Mutations in an antibody Fv designed against a polymerase nucleotidyl transferase domain-containing protein

The target is a polymerase nucleotidyl transferase domain-containing protein from the Terrabacteria group.

Target sequence: MEKRIRDELNILKDIIVDTVPVEQIFLFGSYINGTPHADSDLDIYVVIPENTDIREIDAMKLIHRAIRDKKTMPVDVIVSKRNKFNQRKSTPTIERQIAQEGLLLYG

Starting Fv, with heavy (HC) and light (LC) chains each numbered sequentially: VH: EVQLVQSGAEVKKPGSSVKVSCKASGYDFELDIISWVRQAPGQGLEWMGVILIFLGDTNYAQKFQGRVTITADESTSTAYMELSSLRSEDTAVYYCARAPRITSVDAGYWGQGTLVTVSS VL: NFMLTQPHSVSESPGKTVTISCTRSSGSIDSNPVQWYQQRPGSAPTTVIYEYNKRPSGVPDRFSGSIDSSSNSASLTISGLKTEDEADYYCQSYDRGSRVTVFGGGTKLTVL

Backbone model:
Amino acid sequence: MEKRIRDELNILKDIIVDTVPVEQIFLFGSYINGTPHADSDLDIYVVIPENTDIREIDAMKLIHRAIRDKKTMPVDVIVSKRNKFNQRKSTPTIERQIAQEGLLLYG
Amino acid sequence: EVQLVQSGAEVKKPGSSVKVSCKASGYDFELDIISWVRQAPGQGLEWMGVILIFLGDTNYAQKFQGRVTITADESTSTAYMELSSLRSEDTAVYYCARAPRITSVDAGYWGQGTLVTVSS
Amino acid sequence: NFMLTQPHSVSESPGKTVTISCTRSSGSIDSNPVQWYQQRPGSAPTTVIYEYNKRPSGVPDRFSGSIDSSSNSASLTISGLKTEDEADYYCQSYDRGSRVTVFGGGTKLTVL
Repeated sequence: MEKRIRDELNILKDIIVDTVPVEQIFLFGSYINGTPHADSDLDIYVVIPENTDIREIDAMKLIHRAIRDKKTMPVDVIVSKRNKFNQRKSTPTIERQIAQEGLLLYG
Repeated sequence: EVQLVQSGAEVKKPGSSVKVSCKASGYDFELDIISWVRQAPGQGLEWMGVILIFLGDTNYAQKFQGRVTITADESTSTAYMELSSLRSEDTAVYYCARAPRITSVDAGYWGQGTLVTVSS
Repeated sequence: NFMLTQPHSVSESPGKTVTISCTRSSGSIDSNPVQWYQQRPGSAPTTVIYEYNKRPSGVPDRFSGSIDSSSNSASLTISGLKTEDEADYYCQSYDRGSRVTVFGGGTKLTVL
């Protein structure tokens, strides 16, 4: 993977970890399955602790706000609490794809 | 597919440091997760820490925090574990191991082990 | 952090079946995958089970893994015991909250 993409992901990982409680961060989508092009998003999945005091949607909004002025590429972020992620891994969902093919960046 | 080959045995004095190497082959090292585990004579396995090589993210067992540093060199496909301020109780066999991944990469790879003897 | 507790030793005759338990002290055994390692004397450990019940290539199907949510435990079962199965066995899991790996204390299997 290109150094530019890796450097971008490292910056994003640090910001996300500083913004919300984080259990795991995954990279998924085209950059992992080998089909990225110039317009491709960095697809990021964030697993937060079940007992986190804020809603998943609020965590996602906080992350998008925190990365807005730092990112240099299109970024798509999904946030899920631990139990939802674990439950959805067993059915044909994005979480199953991430469990099978995702790249763990943190956790 | 991944083969892990560790550096040779070492004899160290108390207060010194040791750096053990773990050379990987046969796969894409930048996507690997490498754990370090030690085993004192007659004792069980003790986890020391891990590196997620892709972003260099590390985490260490609390017992070793401040004394252990885990690094990787992608150009040589080699991970390193450095333990400082050595004591006699650090005498152990040190293993590197490929940590299990969610992507189901075979987790059957352990290095052969490196004996580190700390004696005065 | 949680602890993983294993019996110190188990023994059984060749051809029989043995089960080695691995009990998690806090949080659910379902929360993090459990691995099992075999270590013969003088050798590095080898993985015999990963992700609760999966066998790496080359591990005989007489090795199996399971979990029991009611006792909060994982188990390694070895059927058709052979003398070469005499080894130390370790369970391992991951504490996602503190980001640390936890090993059980190990079980010495003797095949009489």

All structures and binding outcomes described here are computed predictions, and none has been measured in an assay.

The first candidate changes LC Arg99 to Asp in CDR-L3, where the arginine rests against target Tyr106 and Gly107. With Asp99 in place, predicted binding is far weaker than for the starting design. No reliable bound arrangement emerges, so contacts cannot explain the loss. One possibility is that a short, acidic side chain is poorly suited to a site beside the target's C-terminus. Arg99 stays.

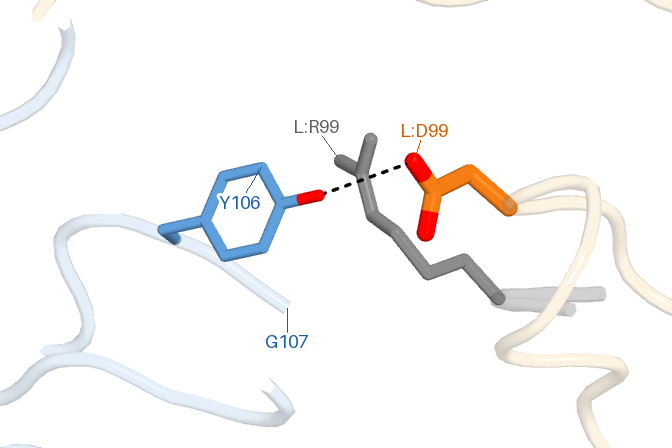
LC Arg99 (gray) to Asp (orange), with target Tyr106 and Gly107 in blue. In every panel, a dashed line is a polar contact in that particular model; the discussion ignores those that don't recur across predictions.

The next mutation is LC Ser31 to Asp, at a CDR-L1 position that only grazes target Arg82 and Asn86. It likely favors complex formation and is carried forward. Asp31 also makes only marginal contact, with target Asn83 and Asn86. A negative charge may suit this basic stretch of the target, but the contacts alone do not account for the gain.

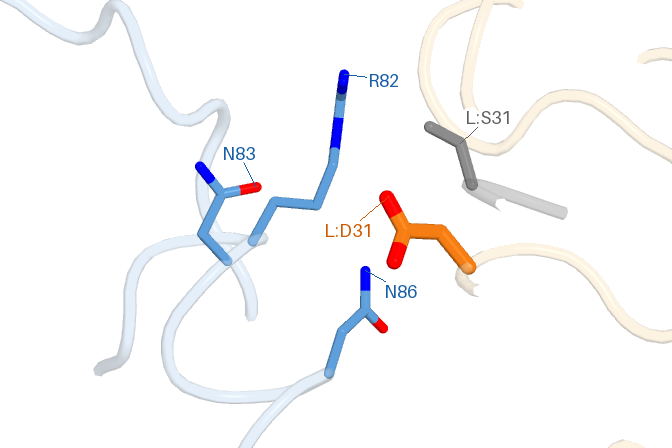
LC Ser31 to Asp, with target Arg82, Asn83 and Asn86.

HC Asp57 to Trp replaces a CDR-H2 residue that lies against target Tyr106. The prediction is enhanced binding, and this candidate becomes the best design so far. Trp57 covers both target Tyr106 and Gly107, and HC Leu52 gains contact with target Leu105. LC Arg99 leaves target Gly107 and hydrogen bonds to the backbone of target Val22, while LC Arg96 comes near the like-charged target Arg82. The broad indole ring probably offers the tyrosine a better packing surface than a small carboxylate does.

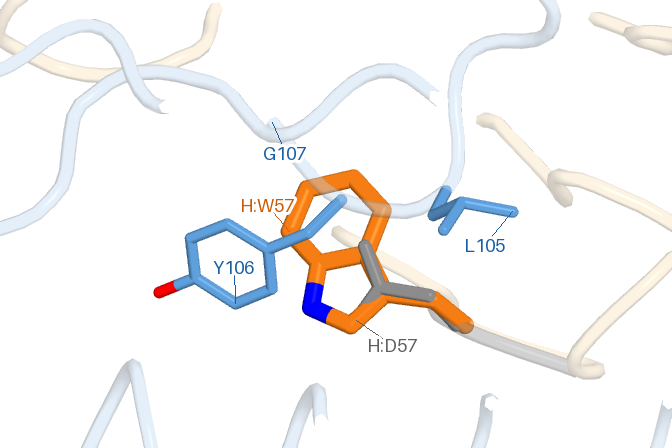
HC Asp57 to Trp, with target Leu105, Tyr106 and Gly107.

In the same loop, HC Phe54 to Leu removes a ring seated among target Met1, Arg6, Leu9, Leu103 and Leu105. The candidate is likely a much poorer binder than the best design so far. Leucine still reaches target Met1, Arg6 and Leu103 but misses Leu9 and Leu105, and HC Ile33 loses contact with target Leu104. Although hydrophobic, leucine appears too small to fill this pocket. Phe54 is retained.

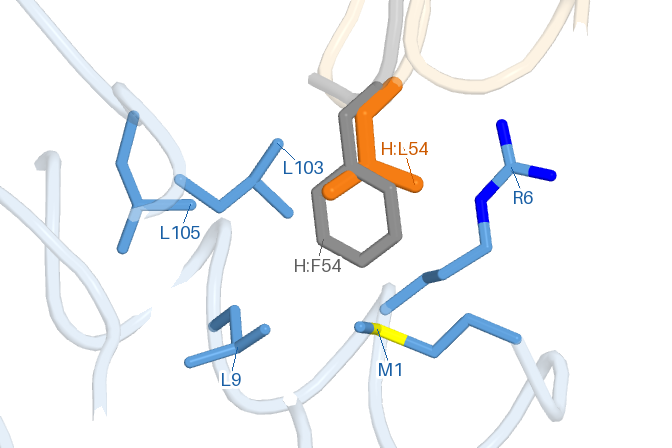
HC Phe54 to Leu, with target Met1, Arg6, Leu9, Leu103 and Leu105.

HC Ile102 to Tyr alters a CDR-H3 residue that touches target Ala99. With Tyr102 in place, modelled binding is about the same as for the best design so far. The tyrosine contacts target Gln100 as well as Ala99, but this extra contact with a polar residue seems to add little. The mutation is not kept.

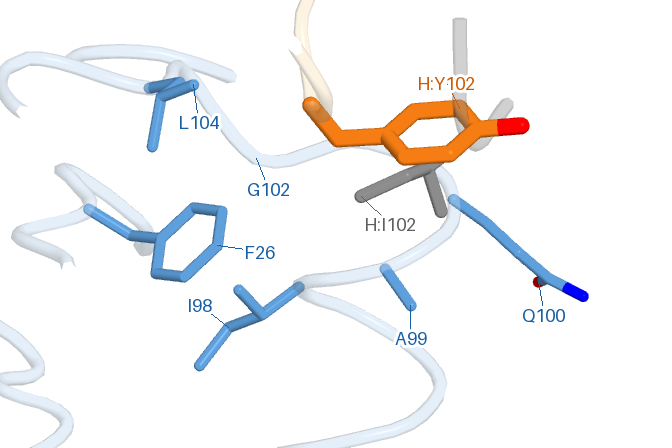
HC Ile102 to Tyr, with the earlier binder laid onto the new pose and target residues including Ala99, Gln100 and Leu104.

In CDR-H1, HC Leu31 to Tyr enlarges a side chain that contacts target Leu103. The mutation is expected to favor complex formation and is adopted. Tyr31 keeps that contact, extends to target Met1 and Ile32, and hydrogen bonds to the Met1 backbone. In CDR-H3, HC Ile102 now reaches target Leu103, and HC Thr103 touches target Ala99 and hydrogen bonds to its backbone. The gain may reflect both the ring's longer reach and a closer fit of the neighboring loop.

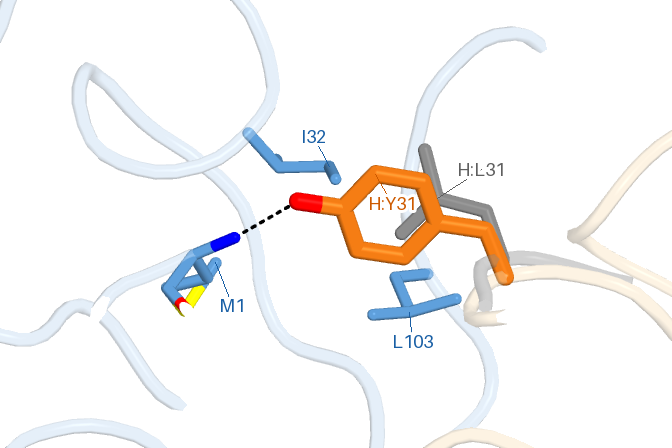
HC Leu31 to Tyr, with target Met1, Ile32 and Leu103.

HC Ile102 to Tyr is then tried on this new background, where the isoleucine contacts target Ile32, Gly102 and Leu103 and shares a backbone-to-backbone hydrogen bond with target Leu104. The prediction is essentially no change in binding. Tyr102 lies against target Ala99 and Gln100 instead, and HC Thr103 loses both its interactions with Ala99. Meanwhile, HC Arg101 gains contact with target Ile32 and hydrogen bonds to target Asn33 and the Glu101 backbone. The loop appears to trade one set of contacts for another of similar value, and Ile102 stays.

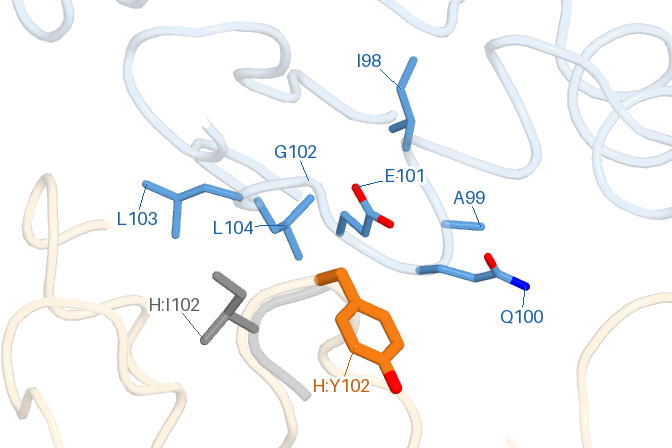
HC Ile102 to Tyr, with the target segment from Ile98 to Leu104.

HC Tyr31 to Gly removes the side chain that contacts target Met1, Ile32 and Leu103 and hydrogen bonds to the Met1 backbone. This candidate is likely a far poorer binder than the best design so far. Gly31 only brushes target Leu103, and the Fv shifts on the target. HC Ile102 loses contact with Leu103, and the hydrogen bonds from HC Phe54 to target Arg6 and from HC Thr103 to target Ala99 disappear. These wider losses suggest that Tyr31, which is retained, helps seat all three HC loops.

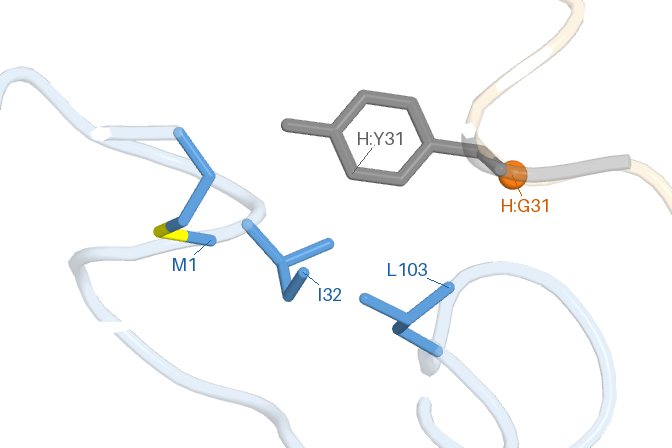
HC Tyr31 to Gly, with target Met1, Ile32 and Leu103.

LC Arg96 to Tyr changes a CDR-L3 residue that hydrogen bonds to target Gln24, touches Gln24 and Arg82, and sits near the positive charges of target Arg82 and Lys89. With Tyr96 in place, predicted binding is stronger than for the best design so far, and the mutation is carried forward. The ring lies against target Glu23, Gln24 and Arg82. Relief of charge repulsion, together with this packing, probably outweighs the lost hydrogen bond.

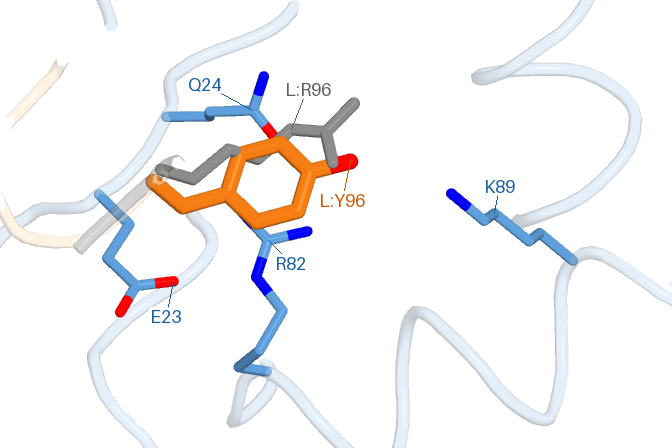
LC Arg96 to Tyr, with target Glu23, Gln24, Arg82 and Lys89.

HC Phe54 to Asn returns to the pocket formed by target Met1, Arg6, Leu9, Leu103 and Leu105, where the Phe54 backbone also hydrogen bonds to Arg6. The mutation is predicted to strongly disfavor complex formation and is discarded. The Fv cannot be placed reliably, so its new contacts are unknown. A small polar amide would presumably underfill the pocket and find few hydrogen bond partners among the leucines.

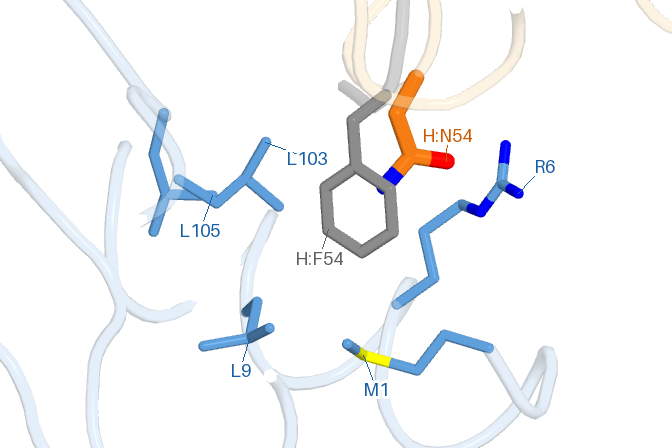
HC Phe54 to Asn, with the variant laid onto the earlier design's pose beside target Met1, Arg6, Leu9, Leu103 and Leu105.

HC Phe54 to Leu is tried again from those same contacts, now with HC Tyr31 and LC Tyr96 present. The prediction is reduced binding. Leu54 keeps the backbone hydrogen bond and touches target Met1, Arg6 and Leu103, but once more falls short of Leu9 and Leu105. The penalty is smaller than before, yet both backgrounds point to a need for the ring's full reach. Phe54 remains.

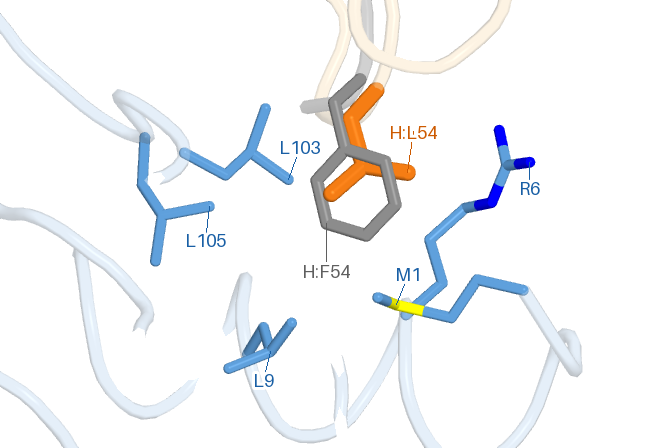
HC Phe54 to Leu, shown among target Met1, Arg6, Leu9, Leu103 and Leu105.

HC Thr103 to Asn replaces a CDR-H3 residue that contacts target Phe26, Ala99 and Gly102 and hydrogen bonds to the Ala99 backbone. The candidate is likely on par with the best design so far. Asn103 still touches Phe26 and hydrogen bonds to the backbones of target Ala99, Gln100 and Gly102, while HC Leu55 gains contact with target Arg6. The added bonds may only offset the lost packing and the cost of stripping water from the amide. Thr103 is kept.

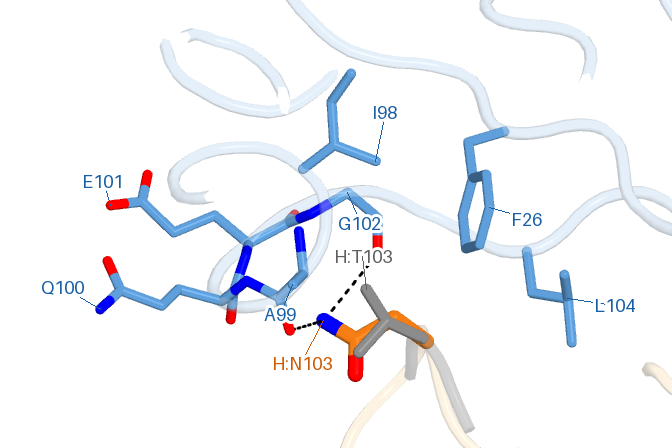
HC Thr103 to Asn, with target residues including Phe26, Ala99, Gln100 and Gly102.

LC Arg99 to Leu replaces an arginine that now rests on target Tyr106 and hydrogen bonds to both that residue and the target Val22 backbone. With Leu99 in place, computed binding is weaker than for the best design so far. Leucine contacts target Tyr106 and Gly107 but makes neither hydrogen bond. Together with the aspartate result, this suggests that the site prefers a long, positively charged hydrogen bond donor. Arg99 stays.

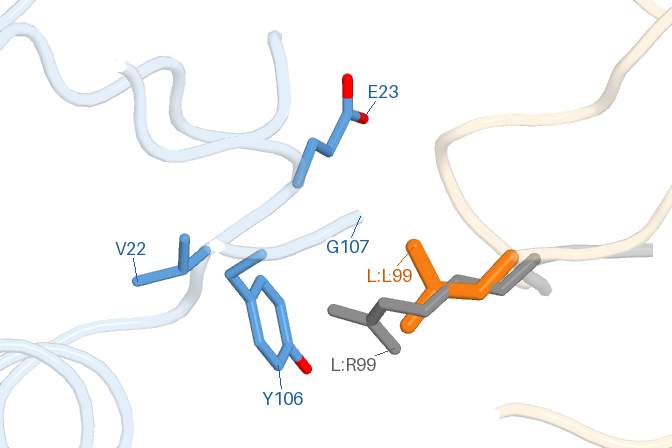
LC Arg99 to Leu, with target Val22, Glu23, Tyr106 and Gly107.

HC Arg101 to Lys alters a CDR-H3 residue that only skims target Ala99 and Gln100. The mutation likely leaves complex formation unaffected. Lysine makes the same faint contacts and carries the same charge, so the target probably sees little difference. It is not carried forward.

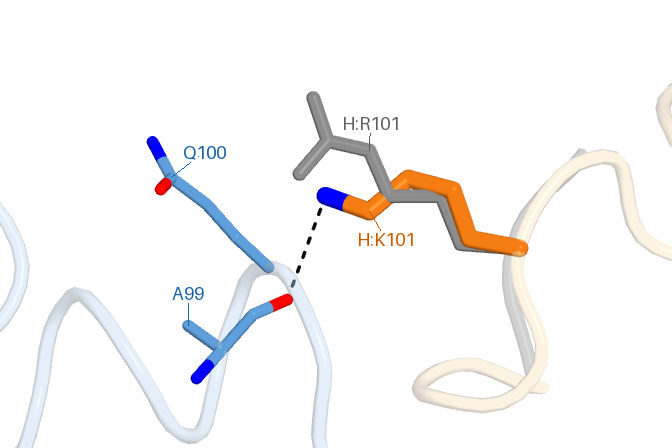
HC Arg101 to Lys, with target Ala99 and Gln100.

HC Leu52 to Val shortens a CDR-H2 side chain that spans target Leu104, Leu105 and Tyr106. This candidate is likely a poorer binder than the best design so far. Valine reaches only Leu104, and the reduced coverage of this hydrophobic strand plausibly explains the loss. Leu52 is retained.

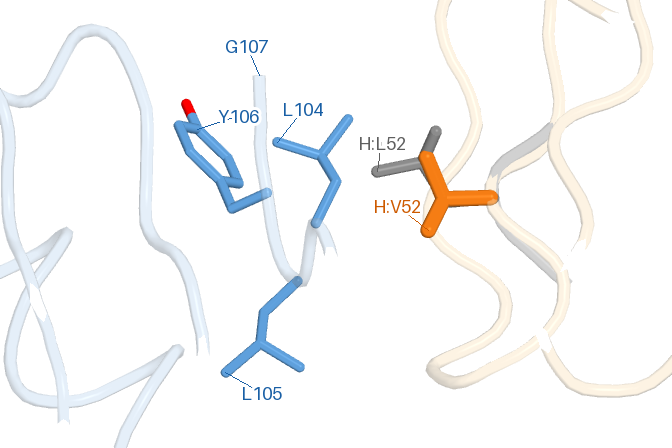
HC Leu52 to Val, with target Leu104, Leu105, Tyr106 and Gly107.

The best design overall combines LC Ser31 to Asp, HC Asp57 to Trp, HC Leu31 to Tyr and LC Arg96 to Tyr. It is predicted to bind far better than the starting design, and its interface is modelled with confidence.

Final sequence: VH: EVQLVQSGAEVKKPGSSVKVSCKASGYDFEYDIISWVRQAPGQGLEWMGVILIFLGWTNYAQKFQGRVTITADESTSTAYMELSSLRSEDTAVYYCARAPRITSVDAGYWGQGTLVTVSS VL: NFMLTQPHSVSESPGKTVTISCTRSSGSIDDNPVQWYQQRPGSAPTTVIYEYNKRPSGVPDRFSGSIDSSSNSASLTISGLKTEDEADYYCQSYDYGSRVTVFGGGTKLTVL

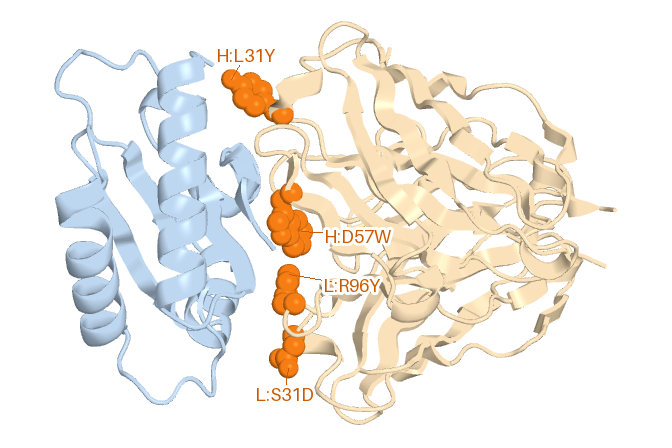
The whole final complex, with the target in pale blue, the binder in pale orange and the side chains that differ from the start as orange spheres.

The predictions favor a binder that covers the target strand from Leu103 to Tyr106, and the adjacent N-terminal helix, with large hydrophobic side chains. HC Phe54 fills the pocket between them, HC Leu52 spans the strand, and the aromatic HC Tyr31 and Trp57 cover its two ends. HC Ile33 and Leu55 add packing, HC Glu30 and Glu74 form salt bridges with target Arg6, and LC Tyr94 hydrogen bonds to the target Gly107 backbone, although no mutation tests these residues. On the LC, the predictions favor a long hydrogen bond donor such as arginine at position 99, an uncharged aromatic ring at 96 and, for less clear reasons, aspartate at 31.

They disfavor smaller side chains at HC positions 31, 52 and 54, a small polar residue in the HC Phe54 pocket, aspartate or leucine at LC position 99, and probably positive charge near target Arg82 and Lys89. HC positions 101 to 103 tolerate the mutations tried, but extra contacts there bring no predicted gain.